User: The target is the (p)ppGpp hydrolase of Orientia tsutsugamushi.

Target sequence: MHPLEVAYMVADYSFETDTIITAILHDTIEDTTLTKEKIGQEFGHNIAEQVSDLTRIKDNKKISSREMIQTLYNRNKTELLLIKLFDRFHNIQTVSIKPYEKRQEIILETQQEFIPLAEYLKLPEIAIELNKYCELYAS

Starting minibinder: MSLKKLLKKLLKLMVDSGFDNKELKKFALAILSFVKYFSNSRNKKFMSKEDADEIMEIAEKILEKAEK

Folding the sequences together gives this model.
Amino acid sequence: MHPLEVAYMVADYSFETDTIITAILHDTIEDTTLTKEKIGQEFGHNIAEQVSDLTRIKDNKKISSREMIQTLYNRNKTELLLIKLFDRFHNIQTVSIKPYEKRQEIILETQQEFIPLAEYLKLPEIAIELNKYCELYAS
Amino acid sequence: MSLKKLLKKLLKLMVDSGFDNKELKKFALAILSFVKYFSNSRNKKFMSKEDADEIMEIAEKILEKAEK
Repeated sequence: MHPLEVAYMVADYSFETDTIITAILHDTIEDTTLTKEKIGQEFGHNIAEQVSDLTRIKDNKKISSREMIQTLYNRNKTELLLIKLFDRFHNIQTVSIKPYEKRQEIILETQQEFIPLAEYLKLPEIAIELNKYCELYAS
Repeated sequence: MSLKKLLKKLLKLMVDSGFDNKELKKFALAILSFVKYFSNSRNKKFMSKEDADEIMEIAEKILEKAEK
């Protein structure tokens, strides 16, 4: 996975610098030793909270995409939803390298949660592309 | 905070946080690609060409050090 790929995509659709910053940091945390505390010290509380909101691990347990999307939706975090959408869009393009069972799980989740999210965010071209990848890799 | 200032801080933080040379090289290359994208696209509203050139120079110095 090339770092910053999600930030590339978000940059075409967002007008907020903080969203680009959050996407960049989101892309880097999984492969780095940067902690939320260090991010807060360097980039401020708001950025650190946004990065934390994108994390699917809560109390050492992975939460579902449905739960994450619902939480962000309820908190009016539209820009973070955009990041999550493009994170899935990037990952679905290489889903074929996953084991069959995991691949089918990701495809179903994309169809049930992320295609409607793209439509909600008024990005029908992304919804179409997500569906194309789901159909391509469903076998 | 401007995108230039953020990227400078992030690069410094990764160098100062003890990333090994392989990780620093991977990240520096990613930053070079990202900044070139911004300087050549309609996304110039986030970063000027001068700012992009400054970040590229920093990333290139990190690459040179990682080769040693």

Reply: All structures and binding effects described here are computed predictions, not measurements.

User: In the binder's first helix, would arginine in place of both Leu3 and Leu10 change predicted binding?

Reply: Yes, it is predicted to be weaker. Neither version has a reliable placement on the target, so contacts cannot explain the loss. The starting design remains the reference.

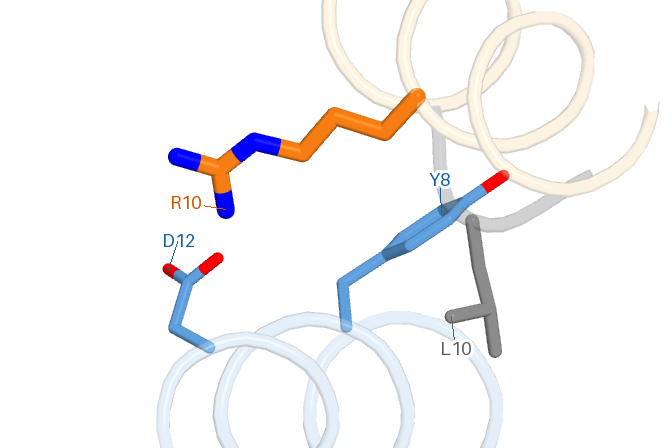
Arginine in place of Leu10 near target Tyr8 and Asp12, with the old binder overlaid on the new pose (old side chain gray, new orange, target residues blue). The close-ups each come from a single predicted structure, whose polar contacts are dashed; the discussion ignores those that don't recur across predictions.

User: Does arginine in place of Leu3, with phenylalanine for first-helix Met14, threonine for loop Asn43 and glycine for loop Phe46, bring stronger predicted binding?

Reply: No, modelled binding weakens. The binder's position is still uncertain, and no single substitution can be blamed.

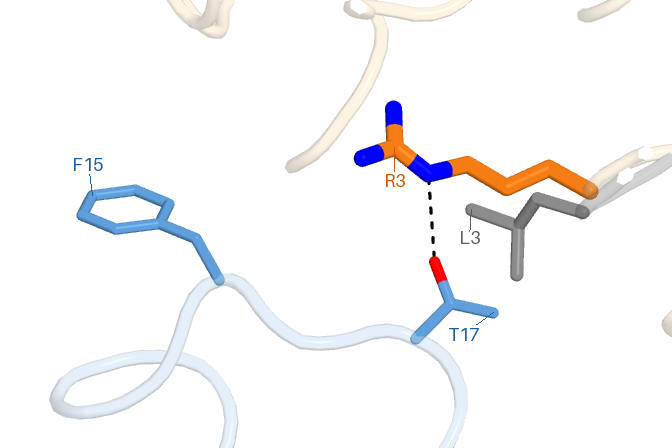
Arginine in place of Leu3 near target Phe15 and Thr17, with the old binder overlaid on the new pose.

User: With glutamine in place of first-helix Leu6 and glutamate in place of loop Ser17, does the binder hold on any differently?

Reply: Not really; the prediction is much as before. Both side chains become more polar without yielding a dependable pose, and neither substitution is kept.

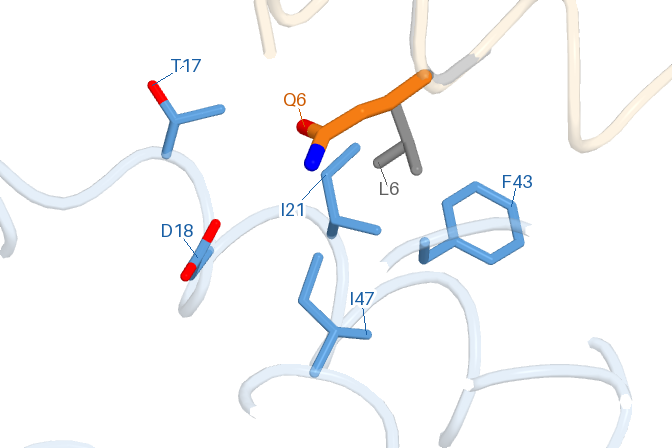
Glutamine in place of Leu6, with target Thr17, Asp18, Ile21, Phe43 and Ile47.

User: True or false: arginine in place of Leu3, with methionine in place of second-helix Phe38, changes predicted binding very little.

Reply: False; computed binding deteriorates, with the pose still unresolved. Every variant with Arg3 has fared worse, which hints that the charge is unwelcome there, though it never comes alone.

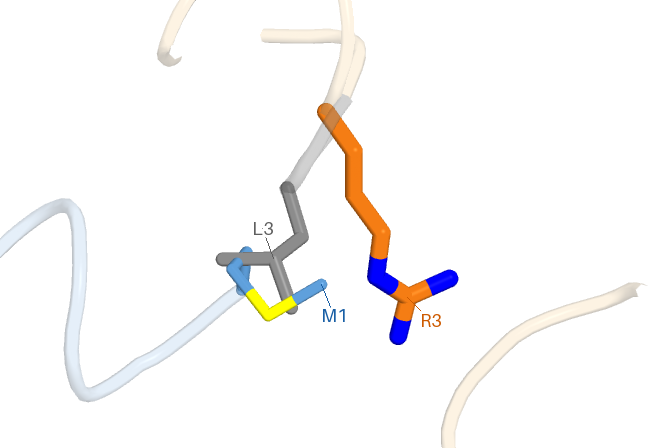
Arginine in place of Leu3 near target Met1, with the old binder overlaid on the new pose.

User: Is valine in place of Leu6, with lysine for Leu10, alanine for Leu13 and phenylalanine for second-helix Tyr37, a predicted improvement?

Reply: No, it is a predicted setback. The first helix gives up much of its leucine surface, which may matter, but there are no trustworthy contacts to confirm that.

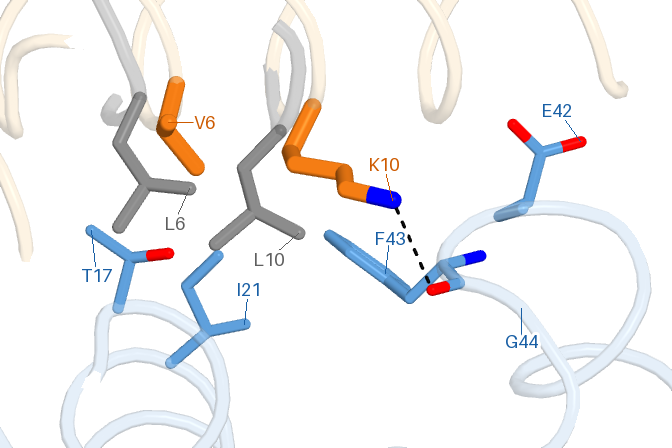
Lysine and valine in place of Leu10 and Leu6 near target Thr17, Ile21, Glu42, Phe43 and Gly44, with the old binder overlaid on the new pose.

User: Would arginine in place of first-helix Lys9, alanine and glycine for second-helix Glu23 and Ala30, and proline for loop Ser48 alter binding?

Reply: No, predicted binding is essentially unchanged, although this variant does take up a defined pose. Its Arg9 hydrogen-bonds to the backbone of target Glu42 and lies against target Phe43. Gly30 grazes target Pro3 and Leu4, while Ala23 and Pro48 make no lasting contact. The starting design stays the reference.

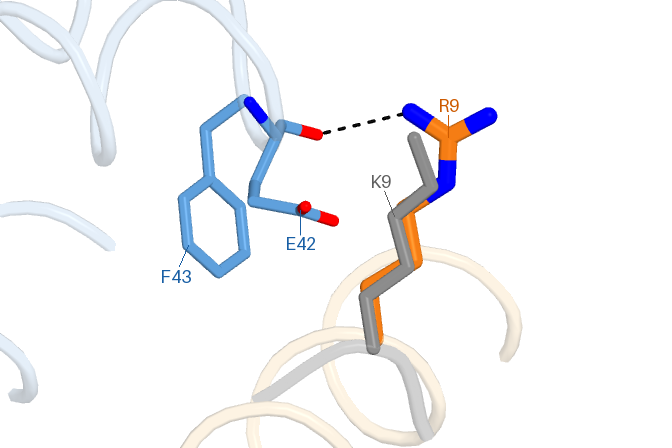
Arginine in place of Lys9, with target Glu42 and Phe43.

User: In the second helix, do glutamate in place of Lys26 and methionine in place of Phe34 strengthen binding?

Reply: No; predicted binding matches the reference. With neither design placed reliably, the tie says little about what these positions need.

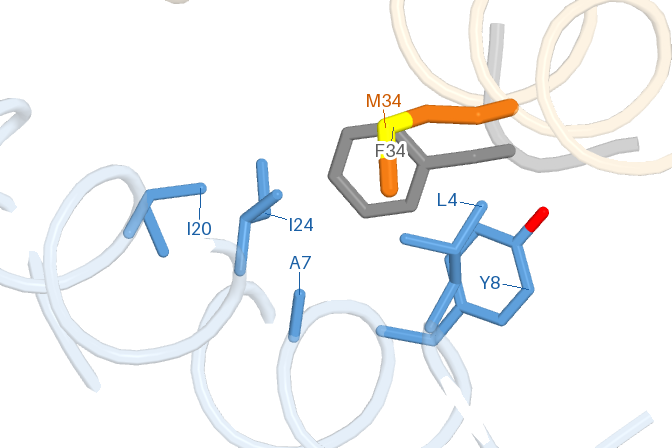
Methionine in place of Phe34, with target Leu4, Ala7, Tyr8, Ile20 and Ile24.

User: If we swap in tryptophan in place of Lys9, methionine for Leu13, leucine for second-helix Phe27 and valine for Phe46, does the grip change?

Reply: Yes, the binder is predicted to lose some hold. All the new side chains are hydrophobic, yet no clear pose emerges, so the cause stays open.

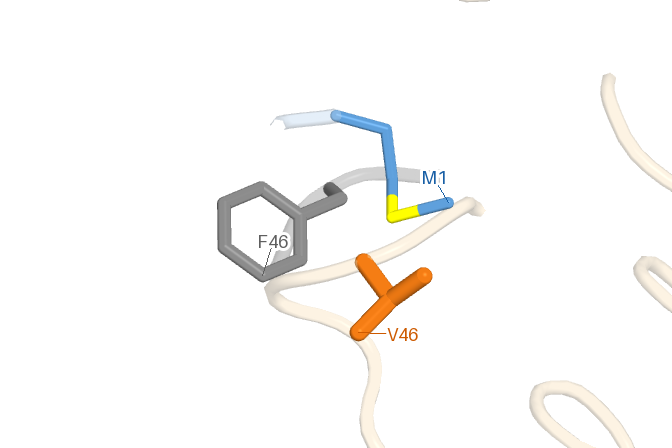
Valine in place of Phe46 near target Met1, with the old binder overlaid on the new pose.

User: True or false: isoleucine in place of Lys9, asparagine for Leu10, and arginine and phenylalanine for loop Asn43 and Lys45 make little difference.

Reply: False; predicted binding worsens, again without a settled pose. Arginine, lysine and asparagine at position 10 have now all appeared in poorer variants, suggesting that it prefers a nonpolar side chain.

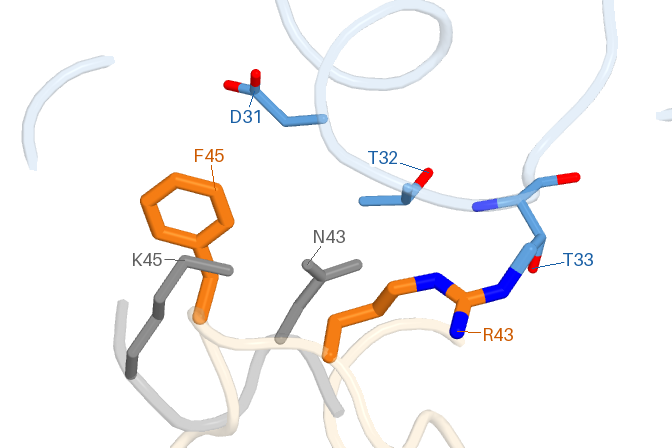
Arginine and phenylalanine in place of Asn43 and Lys45 near target Asp31, Thr32 and Thr33, with the old binder overlaid on the new pose.

User: Is leucine in place of loop Phe46, with isoleucine in place of third-helix Leu63, expected to improve on the reference?

Reply: Yes, it is a predicted improvement, and the binder now has a well-defined position. Leu46 rests against target Phe15, while Ile63 has no consistent contact with the target. That makes Leu46 the likelier contributor, although Ile63 could act through the binder's fold. Glycine and valine at 46 appeared in poorer variants, so leucine may offer a suitable size and shape. This design becomes the reference.

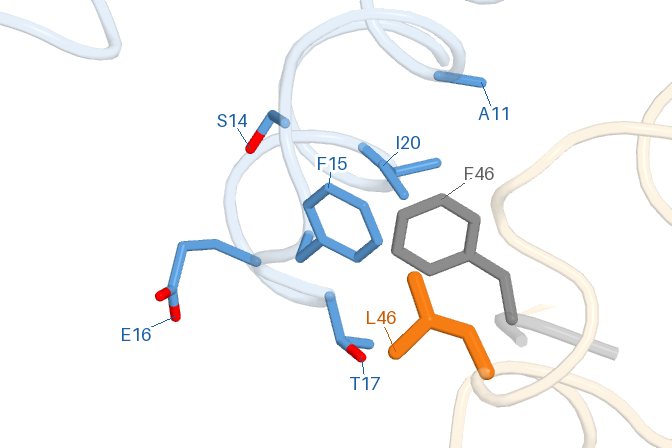
Leucine in place of Phe46, with target Ala11, Ser14, Phe15, Glu16, Thr17 and Ile20.

User: Would glutamine in place of Leu6, now with glycine in place of loop Arg42, leave binding any different?

Reply: No, it is predicted to be about the same. Gln6 lies against target Ile21 and Phe43 just as leucine does, so this spot seems to tolerate a polar tip. Gly42 gives up arginine's hydrogen bond to the backbone of target Asp12 at no evident net cost. Neither substitution is kept.

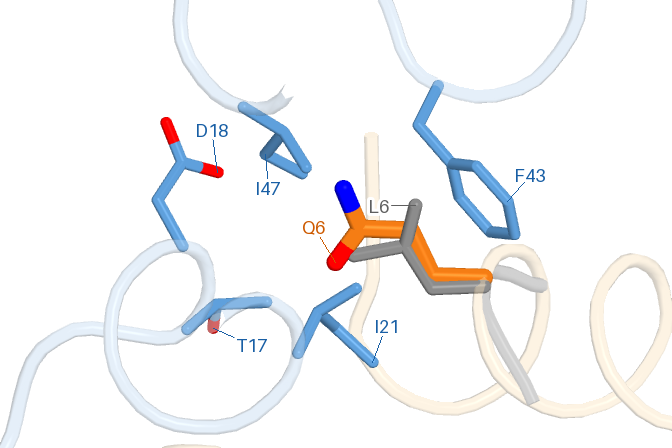
Glutamine in place of Leu6, with target Thr17, Asp18, Ile21, Phe43 and Ile47.

User: Does lysine in place of Leu6, with aspartate in place of second-helix Ser33, bring stronger binding?

Reply: Yes, stronger binding is predicted. Lys6 keeps leucine's contact with target Ile21, drops the one with Phe43, and adds a hydrogen bond to target Thr17 and a salt bridge to Asp18. Lysine suits such a boundary, with a greasy stem and a charged end.

Meanwhile Asp33 only brushes target Tyr8, losing serine's hydrogen bonds to it, and binder Leu3 leaves target Ile21. Lys6 is therefore the more plausible source of the gain, though it is not isolated. Both substitutions enter the reference.

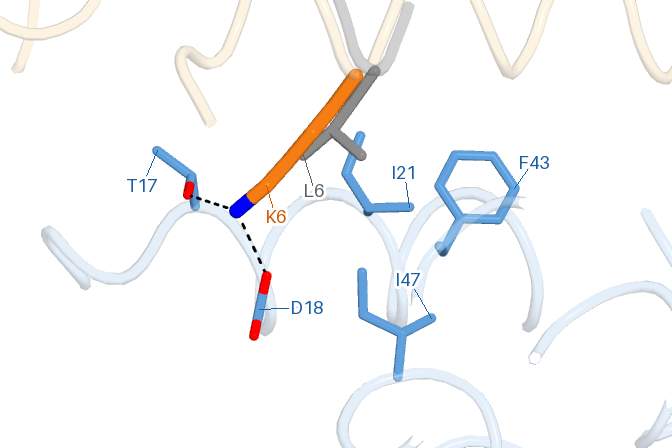
Lysine in place of Leu6, with target Thr17, Asp18, Ile21, Phe43 and Ile47.

User: With serine in place of Leu3, arginine for Lys26, leucine for Ala30 and histidine for Tyr37, does the binder hold on differently?

Reply: Yes, it is predicted to hold far less well, and its pose becomes uncertain. In the reference, Leu3 covers target Thr17 and Ile20, Ala30 sits against target Pro3 and Leu4, and Tyr37 contacts target Tyr8 and Asp12, hydrogen-bonding to the latter. Lys26 has no regular partner. Serine may remove useful packing, leucine may crowd alanine's spot, and histidine may fall short of Asp12, but these effects cannot be separated.

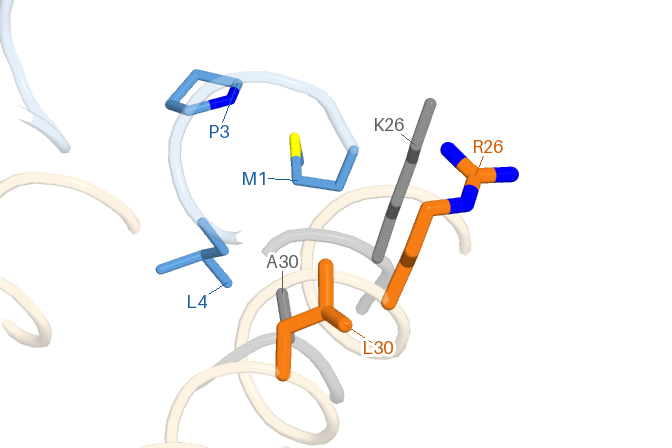
Leucine and arginine in place of Ala30 and Lys26, with target Met1, Pro3 and Leu4.

User: True or false: methionine in place of Phe27 and glycine in place of Ala30 barely change binding.

Reply: False; modelled binding declines, so the reference stands. Met27 still meets target Thr28, and binder Leu3 regains target Ile21, but Gly30 loses target Pro3 and hardly reaches Leu4. Alanine's methyl may fill a small space and steady the helix. Still, Gly30 was part of an earlier tie with the starting design, so losing the ring at 27 could matter too.

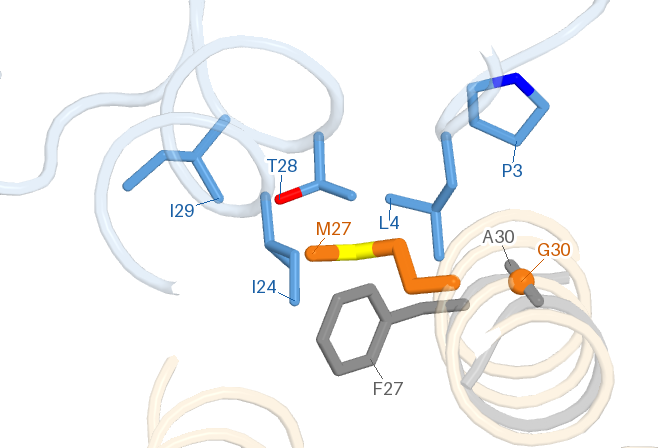
Glycine and methionine in place of Ala30 and Phe27, with target Pro3, Leu4, Ile24, Thr28 and Ile29.

User: Is tryptophan in place of both Leu10 and second-helix Ile31 a predicted improvement?

Reply: No, it is a large predicted setback, and no reliable pose survives. In the reference, Leu10 nestles against target Ile24, Leu25 and Phe43, and Ile31 also meets target Ile24. Bulky rings probably overfill this shared hydrophobic patch, though either one might be responsible.

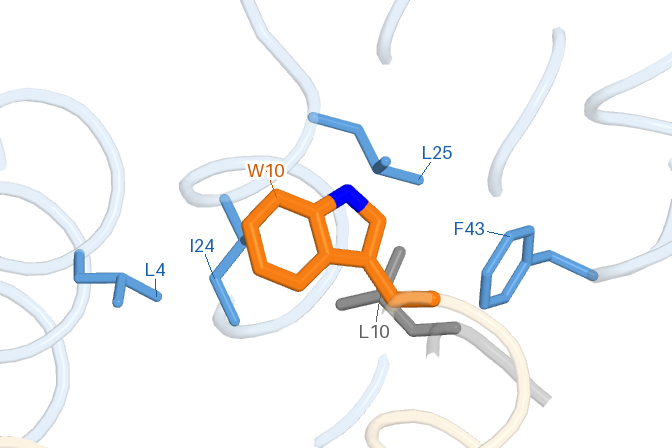
Tryptophan in place of Leu10, with target Leu4, Ile24, Leu25 and Phe43.

User: Would glutamine in place of Lys6, with leucine for second-helix Lys25, lysine for Asn43 and phenylalanine for third-helix Ile58, alter binding?

Reply: Yes, it is predicted to be weaker, and the variant is dropped. Gln6 keeps target Ile21 but loses the bonds to Thr17 and Asp18. Lys43 loses asparagine's hydrogen bonds to the backbone of target Ala11 and Ser14 and its contact with Phe15, and binder Tyr37 no longer packs against target Asp12. Positions 25 and 58 engage the target in neither design. The result fits a benefit from positive charge at 6, without proving it.

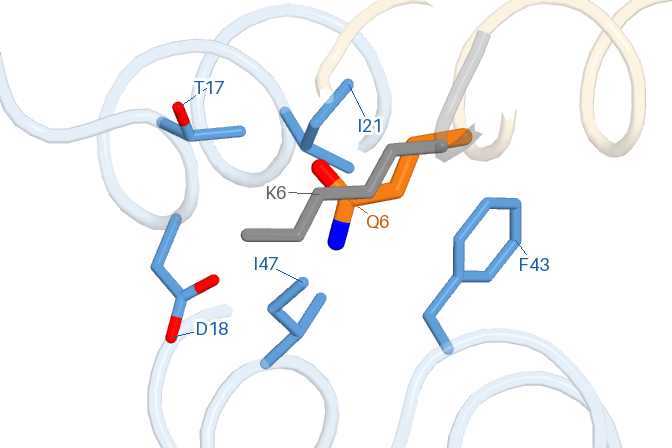
Glutamine in place of Lys6, with target Thr17, Asp18, Ile21, Phe43 and Ile47.

User: Does arginine in place of Lys9, with glutamate for first-helix Asp16, leucine for Phe38 and isoleucine for third-helix Met56, strengthen binding?

Reply: Yes, predicted binding is far stronger, and this becomes the reference. The contacts do not readily explain so large a gain. Arg9 repeats lysine's hydrogen bond to the backbone of target Glu42 and its contact with Phe43. Glu16 and Ile56, like their predecessors, have no steady partner on the target, and Leu38 only skims target Ala11, which phenylalanine packed against.

Elsewhere, binder Phe27 gains target Ile24 and binder Leu46 gains target Ala11. The binder may be seating itself better, but no one substitution can take the credit. Binder Asn43 also loses its contacts with target Ala11, Ser14 and Phe15, so those appear dispensable.

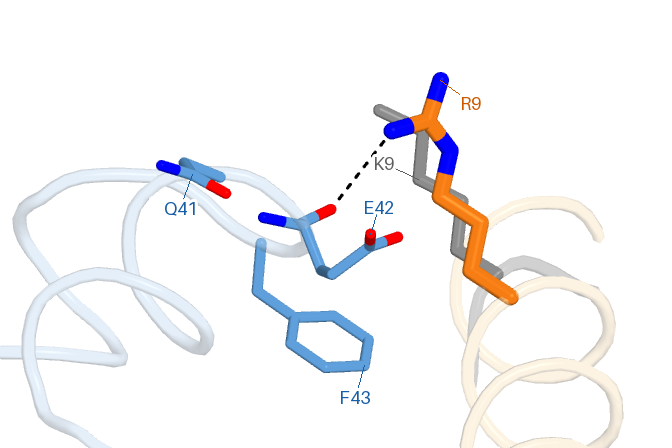
Arginine in place of Lys9, with target Gln41, Glu42 and Phe43.

User: If we swap in tryptophan in place of N-terminal Met1, tyrosine for both loop Phe19 and Phe27, and leucine for Phe34, does the hold change?

Reply: Yes, it is predicted to weaken greatly. Phe34 spans target Leu4, Ala7, Tyr8, Ala11, Ile20 and Ile24, whereas Leu34 keeps only Ala7 and Tyr8, including the backbone hydrogen bond to Tyr8. Tyr27 trades target Ile24 for Pro3 and a hydrogen bond to Asp31. Tyr19 trades packing on target Asp31 for a hydrogen bond to the backbone of Thr28. Trp1, like methionine, is marginal.

Binder Arg9 adds a salt bridge with target Glu42, and binder Lys26 reaches target Pro3, yet these gains do not compensate. Lost hydrophobic packing, especially at 34, is the likeliest cause, though the substitutions come together.

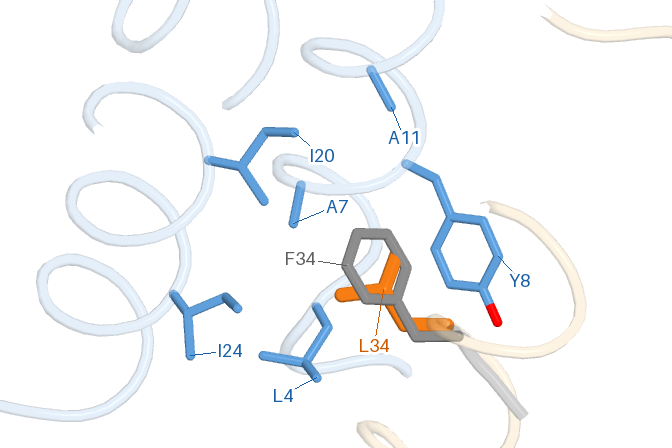
Leucine in place of Phe34, with target Leu4, Ala7, Tyr8, Ala11, Ile20 and Ile24.

User: Which design is best overall, and what does this target want?

Reply: The best is the reference that introduced Arg9, Glu16, Leu38 and Ile56, carrying forward Leu46, Ile63, Lys6 and Asp33. It has a well-defined modelled interface and is predicted to bind far better than the start.

Final sequence: MSLKKKLKRLLKLMVESGFDNKELKKFALAILDFVKYLSNSRNKKLMSKEDADEIIEIAEKIIEKAEK

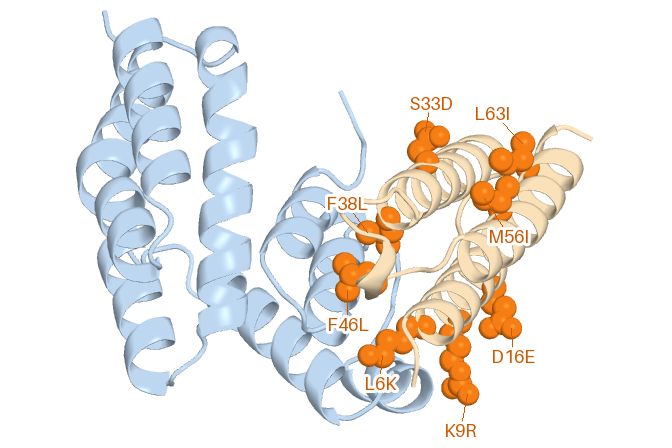
The whole final complex, with the target pale blue, the binder pale orange and side chains that differ from the start as orange spheres.

The predictions favor closely fitted hydrophobic side chains on the binder's first two helices. Leu3, Leu7, Leu10 and Leu13 cover a target surface that includes Ile20, Ile21, Ile24, Leu25, Leu34 and Phe43. Binder Phe34 supplies a broad ring between target Tyr8 and Ile24, Phe27 meets target Ile24 and Thr28, and small Ala30 fits against target Pro3 and Leu4. From the binder's loops, Phe19 contacts target Asp31 and Thr32, and Leu46 contacts target Ala11 and Ile20.

Around that core, they favor side chains that both pack and form polar bonds: Lys6 toward target Thr17 and Asp18, Arg9 toward the backbone of target Glu42, and Tyr37 toward target Asp12.

With the caution that every step combines substitutions, the predictions argue against polar or charged residues at binder positions 3 and 10, tryptophan at 10 and 31, resizing Ala30, shrinking Phe27 or Phe34 in the docked binder, and giving up core packing for extra hydrogen bonds.